Side-chain swaps in a minibinder against shikimate kinase

The target is shikimate kinase from Desulfonatronospira.

Target sequence: MSGFRNKKGNIYLIGPRASGKTTLAEDIAGRTGLKAVDADKALQEEQGQSIQEIVSGQGWEYFRDLESKFLQRTAGSGPMVVATGGGVVLGSANRELLKDFRHLTVYLQAEADLICSRLAEDPKPGQRPALSDLDFREEIRATLEKRQKLYMECADIVLAADQPLELLAEEVYRVYVDKKQEGQ

Starting binder sequence: MTKEELLNIVKFNFNILPSGKRFETMRKLVRLLTKEDYEDIVKFHWKMIKESPDGNLNALFVLYQLRKAKEEYKEENGIDDDDFDDIFKKYR

Here is the predicted structure of the unmutated complex.
């Protein structure tokens, strides 16, 4: 059997917080037999500090360097499914890694309403937020708009985050299998 | 759990709490807050947002949950005090 030449490619899930990246990574891992990694969780465990502690003590530039080095280590350790932090695309070196043809990079695209409802832990996602919540919704939308181009730059495929988990995982699996065959 | 432990969790570790524990933790804290404590939390998280070049959804989430818990507490206790309401926007 000679089909594994150049089979070091990972599946990277990108997108904002609350888009469902970690849950999807775990489902894909179950279907593929790959290891699932939550990058933010793993990095916090390595550092013995939360991201908030790291940033408040040493700043965003320091955190982004740790994040970039962690991402680079995943590329050398594959194959795996990595749920990335929502800001991973801000680093240009990270974007070059995510665009590497050996990897499959999946953007879970979510509208501000979906994100807001999930962050509120609201059991009725997609429902109209209360009037008192409109300022948060606008801040979320502004953040998503700033990052949209960067997510799109990196993505091999774009999936709507409000779809059922089963359908998201099936589509990623299908593309992953097709990509593995092309990379022989 | 002490107020100091709750404050530390809300400032630094809120987003790593299990999903079902987050709002409940905020409820516990809100019952113990002085005006000064509330101002410190709000100021801290707006600072974290401003220092991020592209926004900070995690800090926004903490501020959202804090405001919701505070509003719930005021409603449950018949409080119509505006002093806390203005603090939230002061540091934006």
């Amino acid at each position: 059997m000679s089909g594994f030449r150049n089979k070091k490619g990972n599946i990277y899930l990108i997108g904002p917080r609350a888009s469902g990246k970690t849950t999807l990574a775990e489902d894909i891992a179950g279907r593929t037999g790959l290891k699932a990694v939550d990058a933010d969780k793993a990095l916090q465990e390595e550092q013995g500090q939360s991201i908030q502690e790291i940033v408040s003590g040493q700043g965003w530039e320091y955190f982004r360097d740790l994040e970039s080095k962690f991402l680079q280590r995943t590329a050398g350790s594959g194959p795996m499914v990595v749920a990335t932090g929502g800001g991973v695309v801000l680093g240009s070196a990270n974007r070059e890694l995510l665009k590497d043809f050996r990897h499959l990079t999946v953007y879970l695209q979510a509208e501000a309403d979906l994100i807001c409802s999930r962050l509120a832990e609201d059991p009725k996602p997609g429902q109209r937020p209360a009037l008192s919540d409109l300022d948060f919704r606008e801040e979320i939308r502004a953040t998503l708009e700033k990052r949209q181009k960067l997510y799109m730059e990196c993505a091999d495929i774009v999936l709507a985050a409000d779809q059922p988990l089963e359908l998201l995982a099936e589509e990623v699996y299908r593309v992953y299998v097709d990509k593995k065959q092309e990379g022989q | 759990m002490t107020k100091e432990e709750l404050l530390n969790i809300v400032k630094f570790n809120f987003n790593i709490l299990p999903s079902g524990k987050r709002f409940e933790t905020m409820r516990k804290l809100v019952r113990l807050l002085t005006k000064e404590d509330y101002e410190d939390i709000v100021k801290f998280h707006w600072k974290m947002i401003k220092e991020s070049p592209d926004g900070n959804l995690n800090a926004l989430f903490v501020l959202y949950q804090l405001r919701k818990a505070k509003e719930e507490y005021k409603e449950e206790n018949g409080i119509d005090d505006d002093d806390f309401d203005d603090i939230f926007k002061k540091y934006r």

All structures and changes in binding described here are predictions, not measurements.

The first mutant, with tyrosine in place of Leu57 and isoleucine in place of Arg67 in the binder's fourth helix, scores below the starting design. Originally, Leu57 rests against target Ile140 and Thr143, while Arg67 hydrogen-bonds to the backbone of target Ser132 and forms a salt bridge with Asp135. The mutant cannot be placed reliably, so crowding by tyrosine and loss of the charge pair are only possible causes. The starting design remains the incumbent, the best so far.

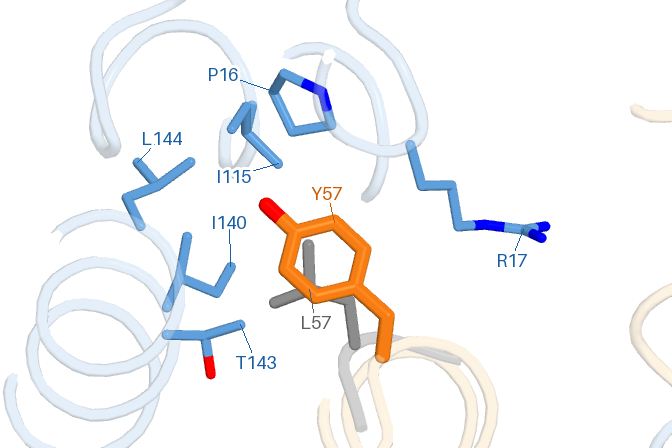
Tyrosine in place of binder Leu57 near target Ile140 and Thr143, with the old side chain gray, the new one orange and target residues blue. Each close-up shows one of several predicted models, with close polar atoms joined by dashes; the text follows the consensus of the predictions, so the two can differ.

Alanine in place of Asn58 and valine in place of Gln65, both in helix 4, leave predicted affinity about the same. Hydrogen bonds to target Arg17 and the Leu119 backbone disappear, while binder Phe23 gains contact with target Ala120. Both bonds appear dispensable or easily offset, and the incumbent stays.

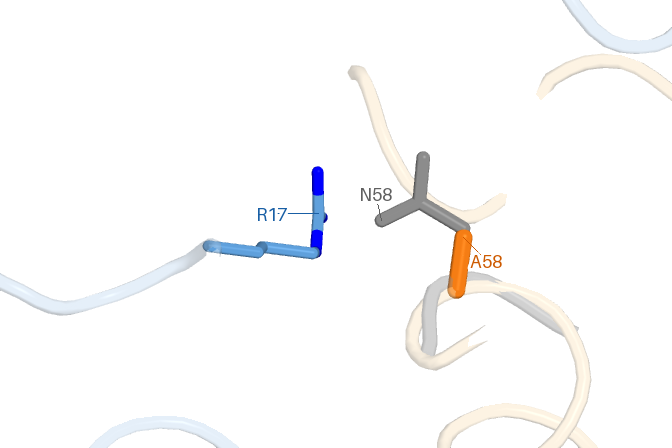
Alanine in place of binder Asn58, beside target Arg17.

A mutant with glutamine in place of Met48 and glycine in place of Asn58 scores level with the incumbent and is not kept. In helix 3, Gln48 only grazes target Val55 and Ser56, where methionine packed, and Gly58 gives up the bond to target Arg17. New backbone hydrogen bonds from binder Lys11 and Phe14 to target Gln52 may compensate.

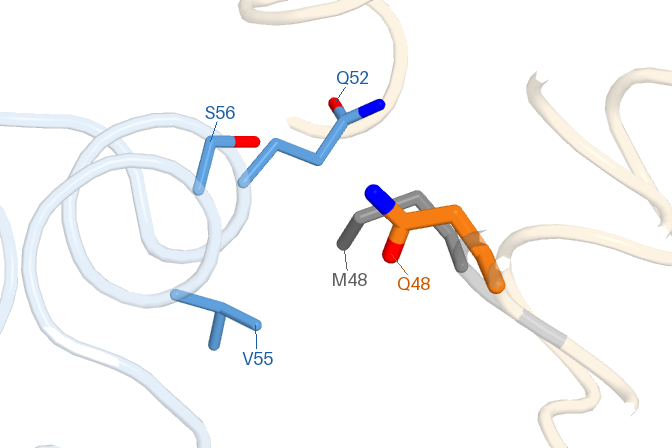
Glutamine in place of binder Met48, with target Gln52, Val55 and Ser56.

With aspartate in place of Asn56 and tyrosine in place of Ala59, predicted affinity rises sharply. Binder loop residue 56 lies against target Trp60 in either form. Ala59 in helix 4 had no steady partner, whereas tyrosine reaches target Gln52 and Trp60 and hydrogen-bonds to the Gln52 backbone. Binder Val10 and Lys11 also gain backbone bonds to Gln52. A ring with a polar tip plausibly suits this partly aromatic, partly polar patch, although neither swap is tested alone. Both enter the new incumbent.

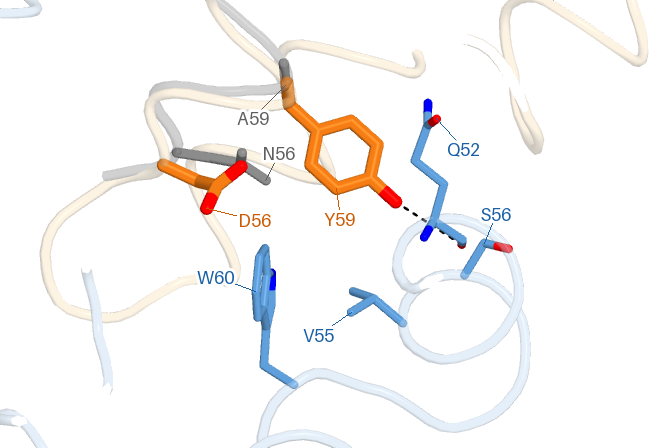
Tyrosine in place of binder Ala59 and aspartate in place of Asn56, with target Gln52 and Trp60.

Valine in place of Phe61 together with serine in place of Tyr64 is predicted to impair binding. Phe61 touched target Arg17, Leu119 and Glu121, of which valine keeps only Leu119. Tyr64 covered target Ala120, Asp133 and Phe136 and hydrogen-bonded to Asp133, but serine retains only Phe136. The smaller side chains probably leave helix 4 burying too little surface, and both are dropped.

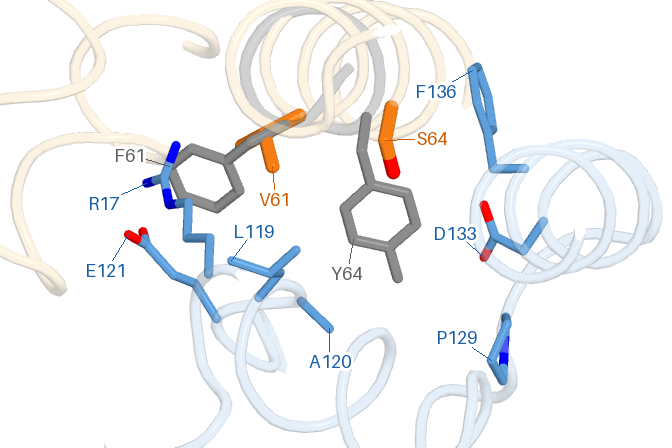
Serine in place of binder Tyr64 and valine in place of Phe61, with target Leu119, Asp133 and Phe136.

Predicted affinity falls steeply with glycine in place of Lys11 and lysine in place of Leu60. In the incumbent, Lys11 makes a backbone bond to target Gln52, and Leu60 sits against target Phe136 and Glu139. The mutant yields no trustworthy arrangement of the complex and is discarded. Glycine may loosen helix 1, and lysine may bring a charge onto a partly nonpolar surface.

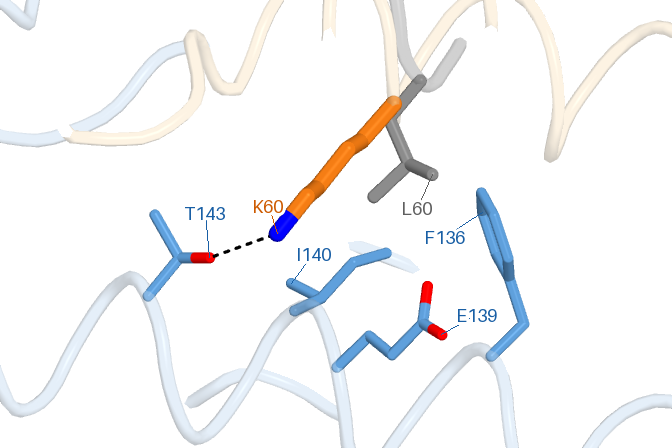
Lysine in place of binder Leu60, with target Phe136, Glu139, Ile140 and Thr143.

Tyrosine in place of Ser19, paired with aspartate in place of Asn58, scores below the incumbent. In helix 2, Ser19 only brushed target Glu121, whereas tyrosine meets Ala18 and Leu119. Asp58 turns the hydrogen bond with target Arg17 into a salt bridge. Losses elsewhere, including the salt bridge from binder Arg22 to target Glu121, may outweigh these gains, and neither swap is kept.

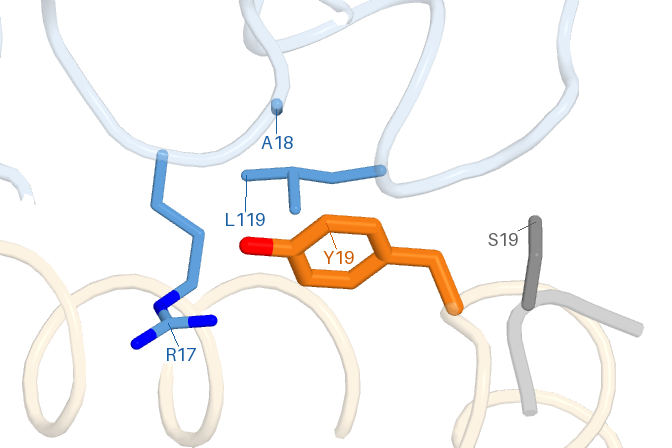
Tyrosine in place of binder Ser19 near target Arg17, Ala18 and Leu119, with the old binder laid onto the new pose.

Leucine in place of Asn15 is predicted to improve binding. This helix 1 position loses its hydrogen bond to target Arg17 but keeps its backbone bond and packing with target Gln52. No new contact explains the gain, though leucine favors a helix more than asparagine does and costs less to remove from water. The mutant becomes the incumbent.

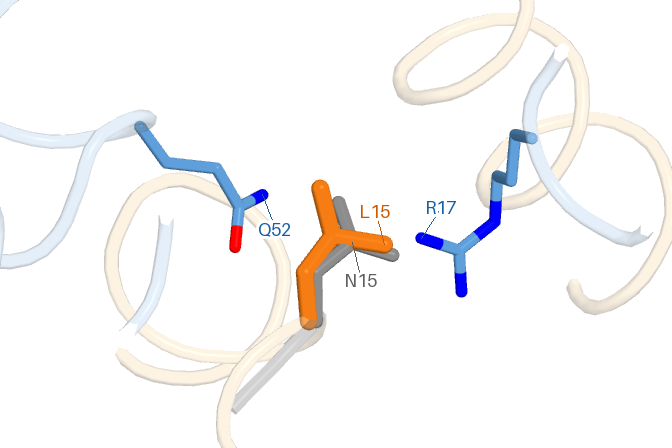
Leucine in place of binder Asn15, with target Arg17 and Gln52.

On its own, glycine in place of Asn58 leaves predicted affinity essentially unchanged. The hydrogen bond to target Arg17 is lost, but binder Leu15 and Leu57 now lie against that arginine, suggesting that packing can stand in for the bond. The incumbent is retained.

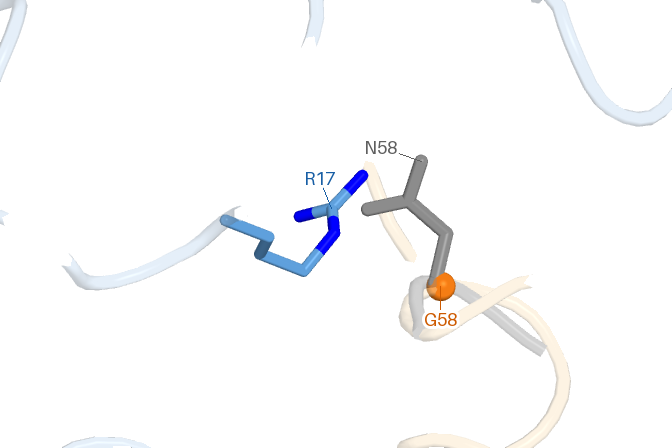
Glycine in place of binder Asn58, beside target Arg17.

The mutant carrying leucine in place of Asn58 and glutamine in place of Tyr59 scores far below the incumbent and is set aside. Leu58 touches target Arg17 without bonding to it, while Gln59 loses target Trp60 and scarcely reaches Gln52. Because the Asn58 bond has proved expendable, the missing ring is the likelier cause, though leucine may contribute.

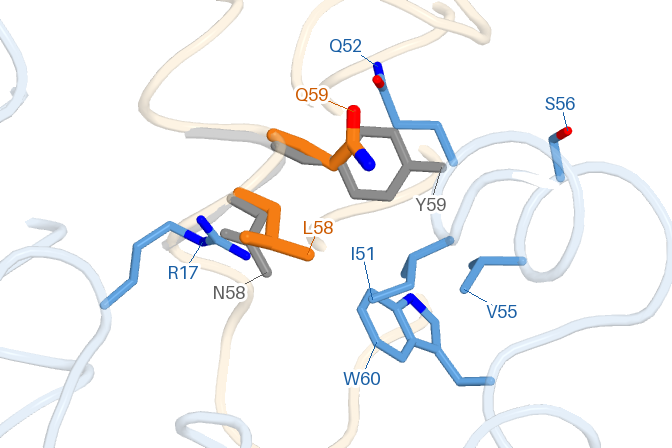
Glutamine in place of binder Tyr59 and leucine in place of Asn58, with target Arg17, Gln52 and Trp60.

With histidine in place of Ser19 and tyrosine in place of Asn58, predicted affinity decreases greatly. Histidine, like serine, hardly engages target Glu121. Tyr58 trades the bond to target Arg17 for one to Asp40 and lodges against Arg17, Ile51 and Trp60. These added contacts do not explain the result, although fitting so large a ring here may carry a cost. The incumbent stands.

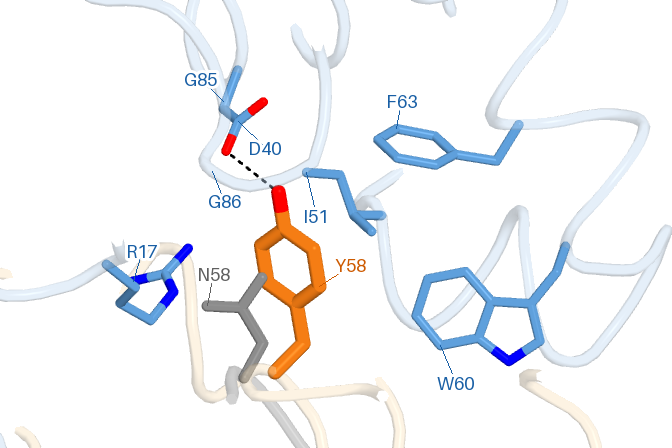
Tyrosine in place of binder Asn58, with target Arg17, Asp40, Ile51 and Trp60.

Isoleucine in place of Leu57 combined with glycine in place of Asn58 scores above the incumbent. Ile57 keeps leucine's contacts with target Ile140 and Thr143 and adds Arg17, which Gly58 has largely released. Since glycine alone was neutral in the same background, the gain points to the branched shape of isoleucine, possibly helped by the room glycine leaves. Both swaps are carried forward.

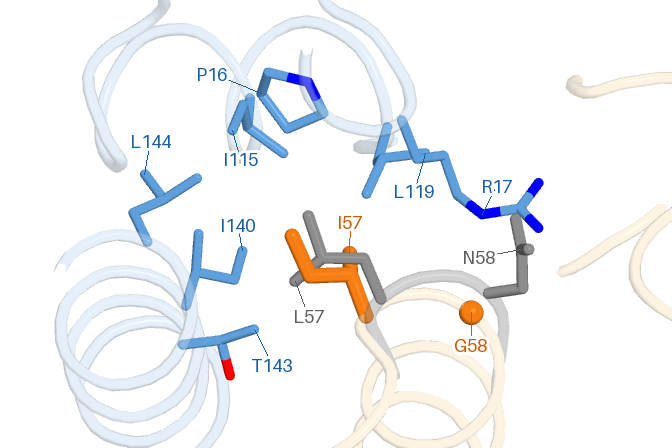
Isoleucine in place of binder Leu57 and glycine in place of Asn58, with target Arg17, Ile140 and Thr143.

Aspartate in place of Ser52 is predicted to impair binding. This loop residue stays against target Trp60 and gains a salt bridge with target Arg64. However, binder Leu60 loses target Phe136, and binder Tyr64 loses its hydrogen bond to target Glu139. The new charge pair apparently fails to repay these losses along helix 4, so serine stays.

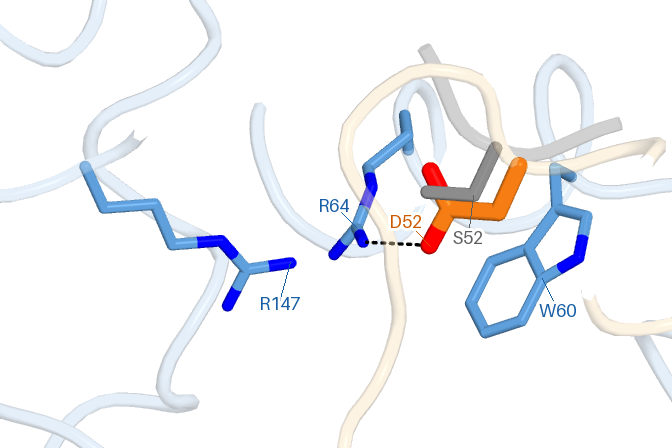
Aspartate in place of binder Ser52, with target Trp60, Arg64 and Arg147.

Given arginine in place of Lys21 and valine in place of Arg22, predicted affinity falls markedly. These helix 2 positions lose only marginal contacts around target Leu119 and Glu121. Yet the backbone bonds from binder Val10, Lys11 and Phe14 to target Gln52 also vanish, suggesting an indirect effect, perhaps from valine's poor fit to a helix. Neither swap is adopted.

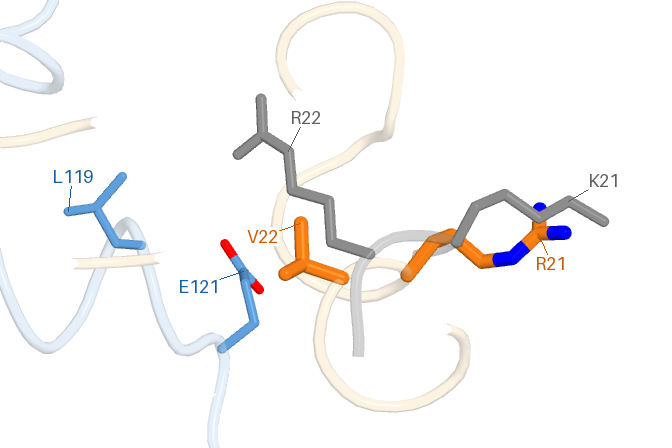
Valine in place of binder Arg22 and arginine in place of Lys21, with target Leu119 and Glu121.

Tyrosine in place of Phe44 with lysine in place of Tyr59 scores far below the incumbent. In helix 3, Tyr44 exchanges packing against target Ser56 for a hydrogen bond. Lys59 loses target Trp60 and the bond to the Gln52 backbone. The parallel with Gln59 implicates the lost ring, though neither mutant isolates it, and the incumbent holds.

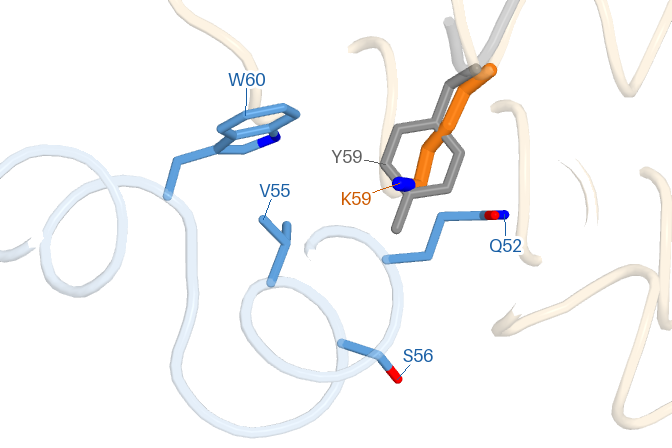
Lysine in place of binder Tyr59, with target Gln52, Val55, Ser56 and Trp60.

The best design overall carries Leu15, Asp56, Ile57, Gly58 and Tyr59. It scores far above the starting design, and its interface is modelled with confidence.

Final binder sequence: MTKEELLNIVKFNFLILPSGKRFETMRKLVRLLTKEDYEDIVKFHWKMIKESPDGDIGYLFVLYQLRKAKEEYKEENGIDDDDFDDIFKKYR

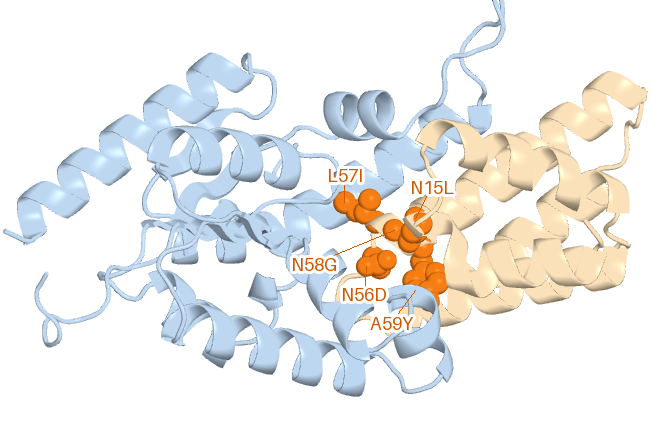
The whole final complex, with the target pale blue, the binder pale orange and side chains that differ from the start as orange spheres.

The predictions favor a binder that covers two patches of this target. Around target Gln52 and Trp60, they favor tyrosine at binder position 59, introduced alongside Asp56, and leucine at 15 in a first helix whose backbone bonds to Gln52. Across target Leu119, Phe136, Ile140 and Thr143, they favor a nonpolar face on helix 4, with aliphatic Ile57 and Leu60 and aromatic Phe61 and Tyr64. Charge pairs, such as binder Arg67 with target Asp135, border that face. Binder position 58 can be small and needs no hydrogen bond to target Arg17.

Judging mostly from paired swaps, the predictions disfavor removing the binder's rings at 59, 61 and 64, placing tyrosine at 57 or 58, adding lysine at 60 or aspartate at 52, and disturbing helix 2 at 21 and 22. An added salt bridge or hydrogen bond does not by itself raise predicted affinity.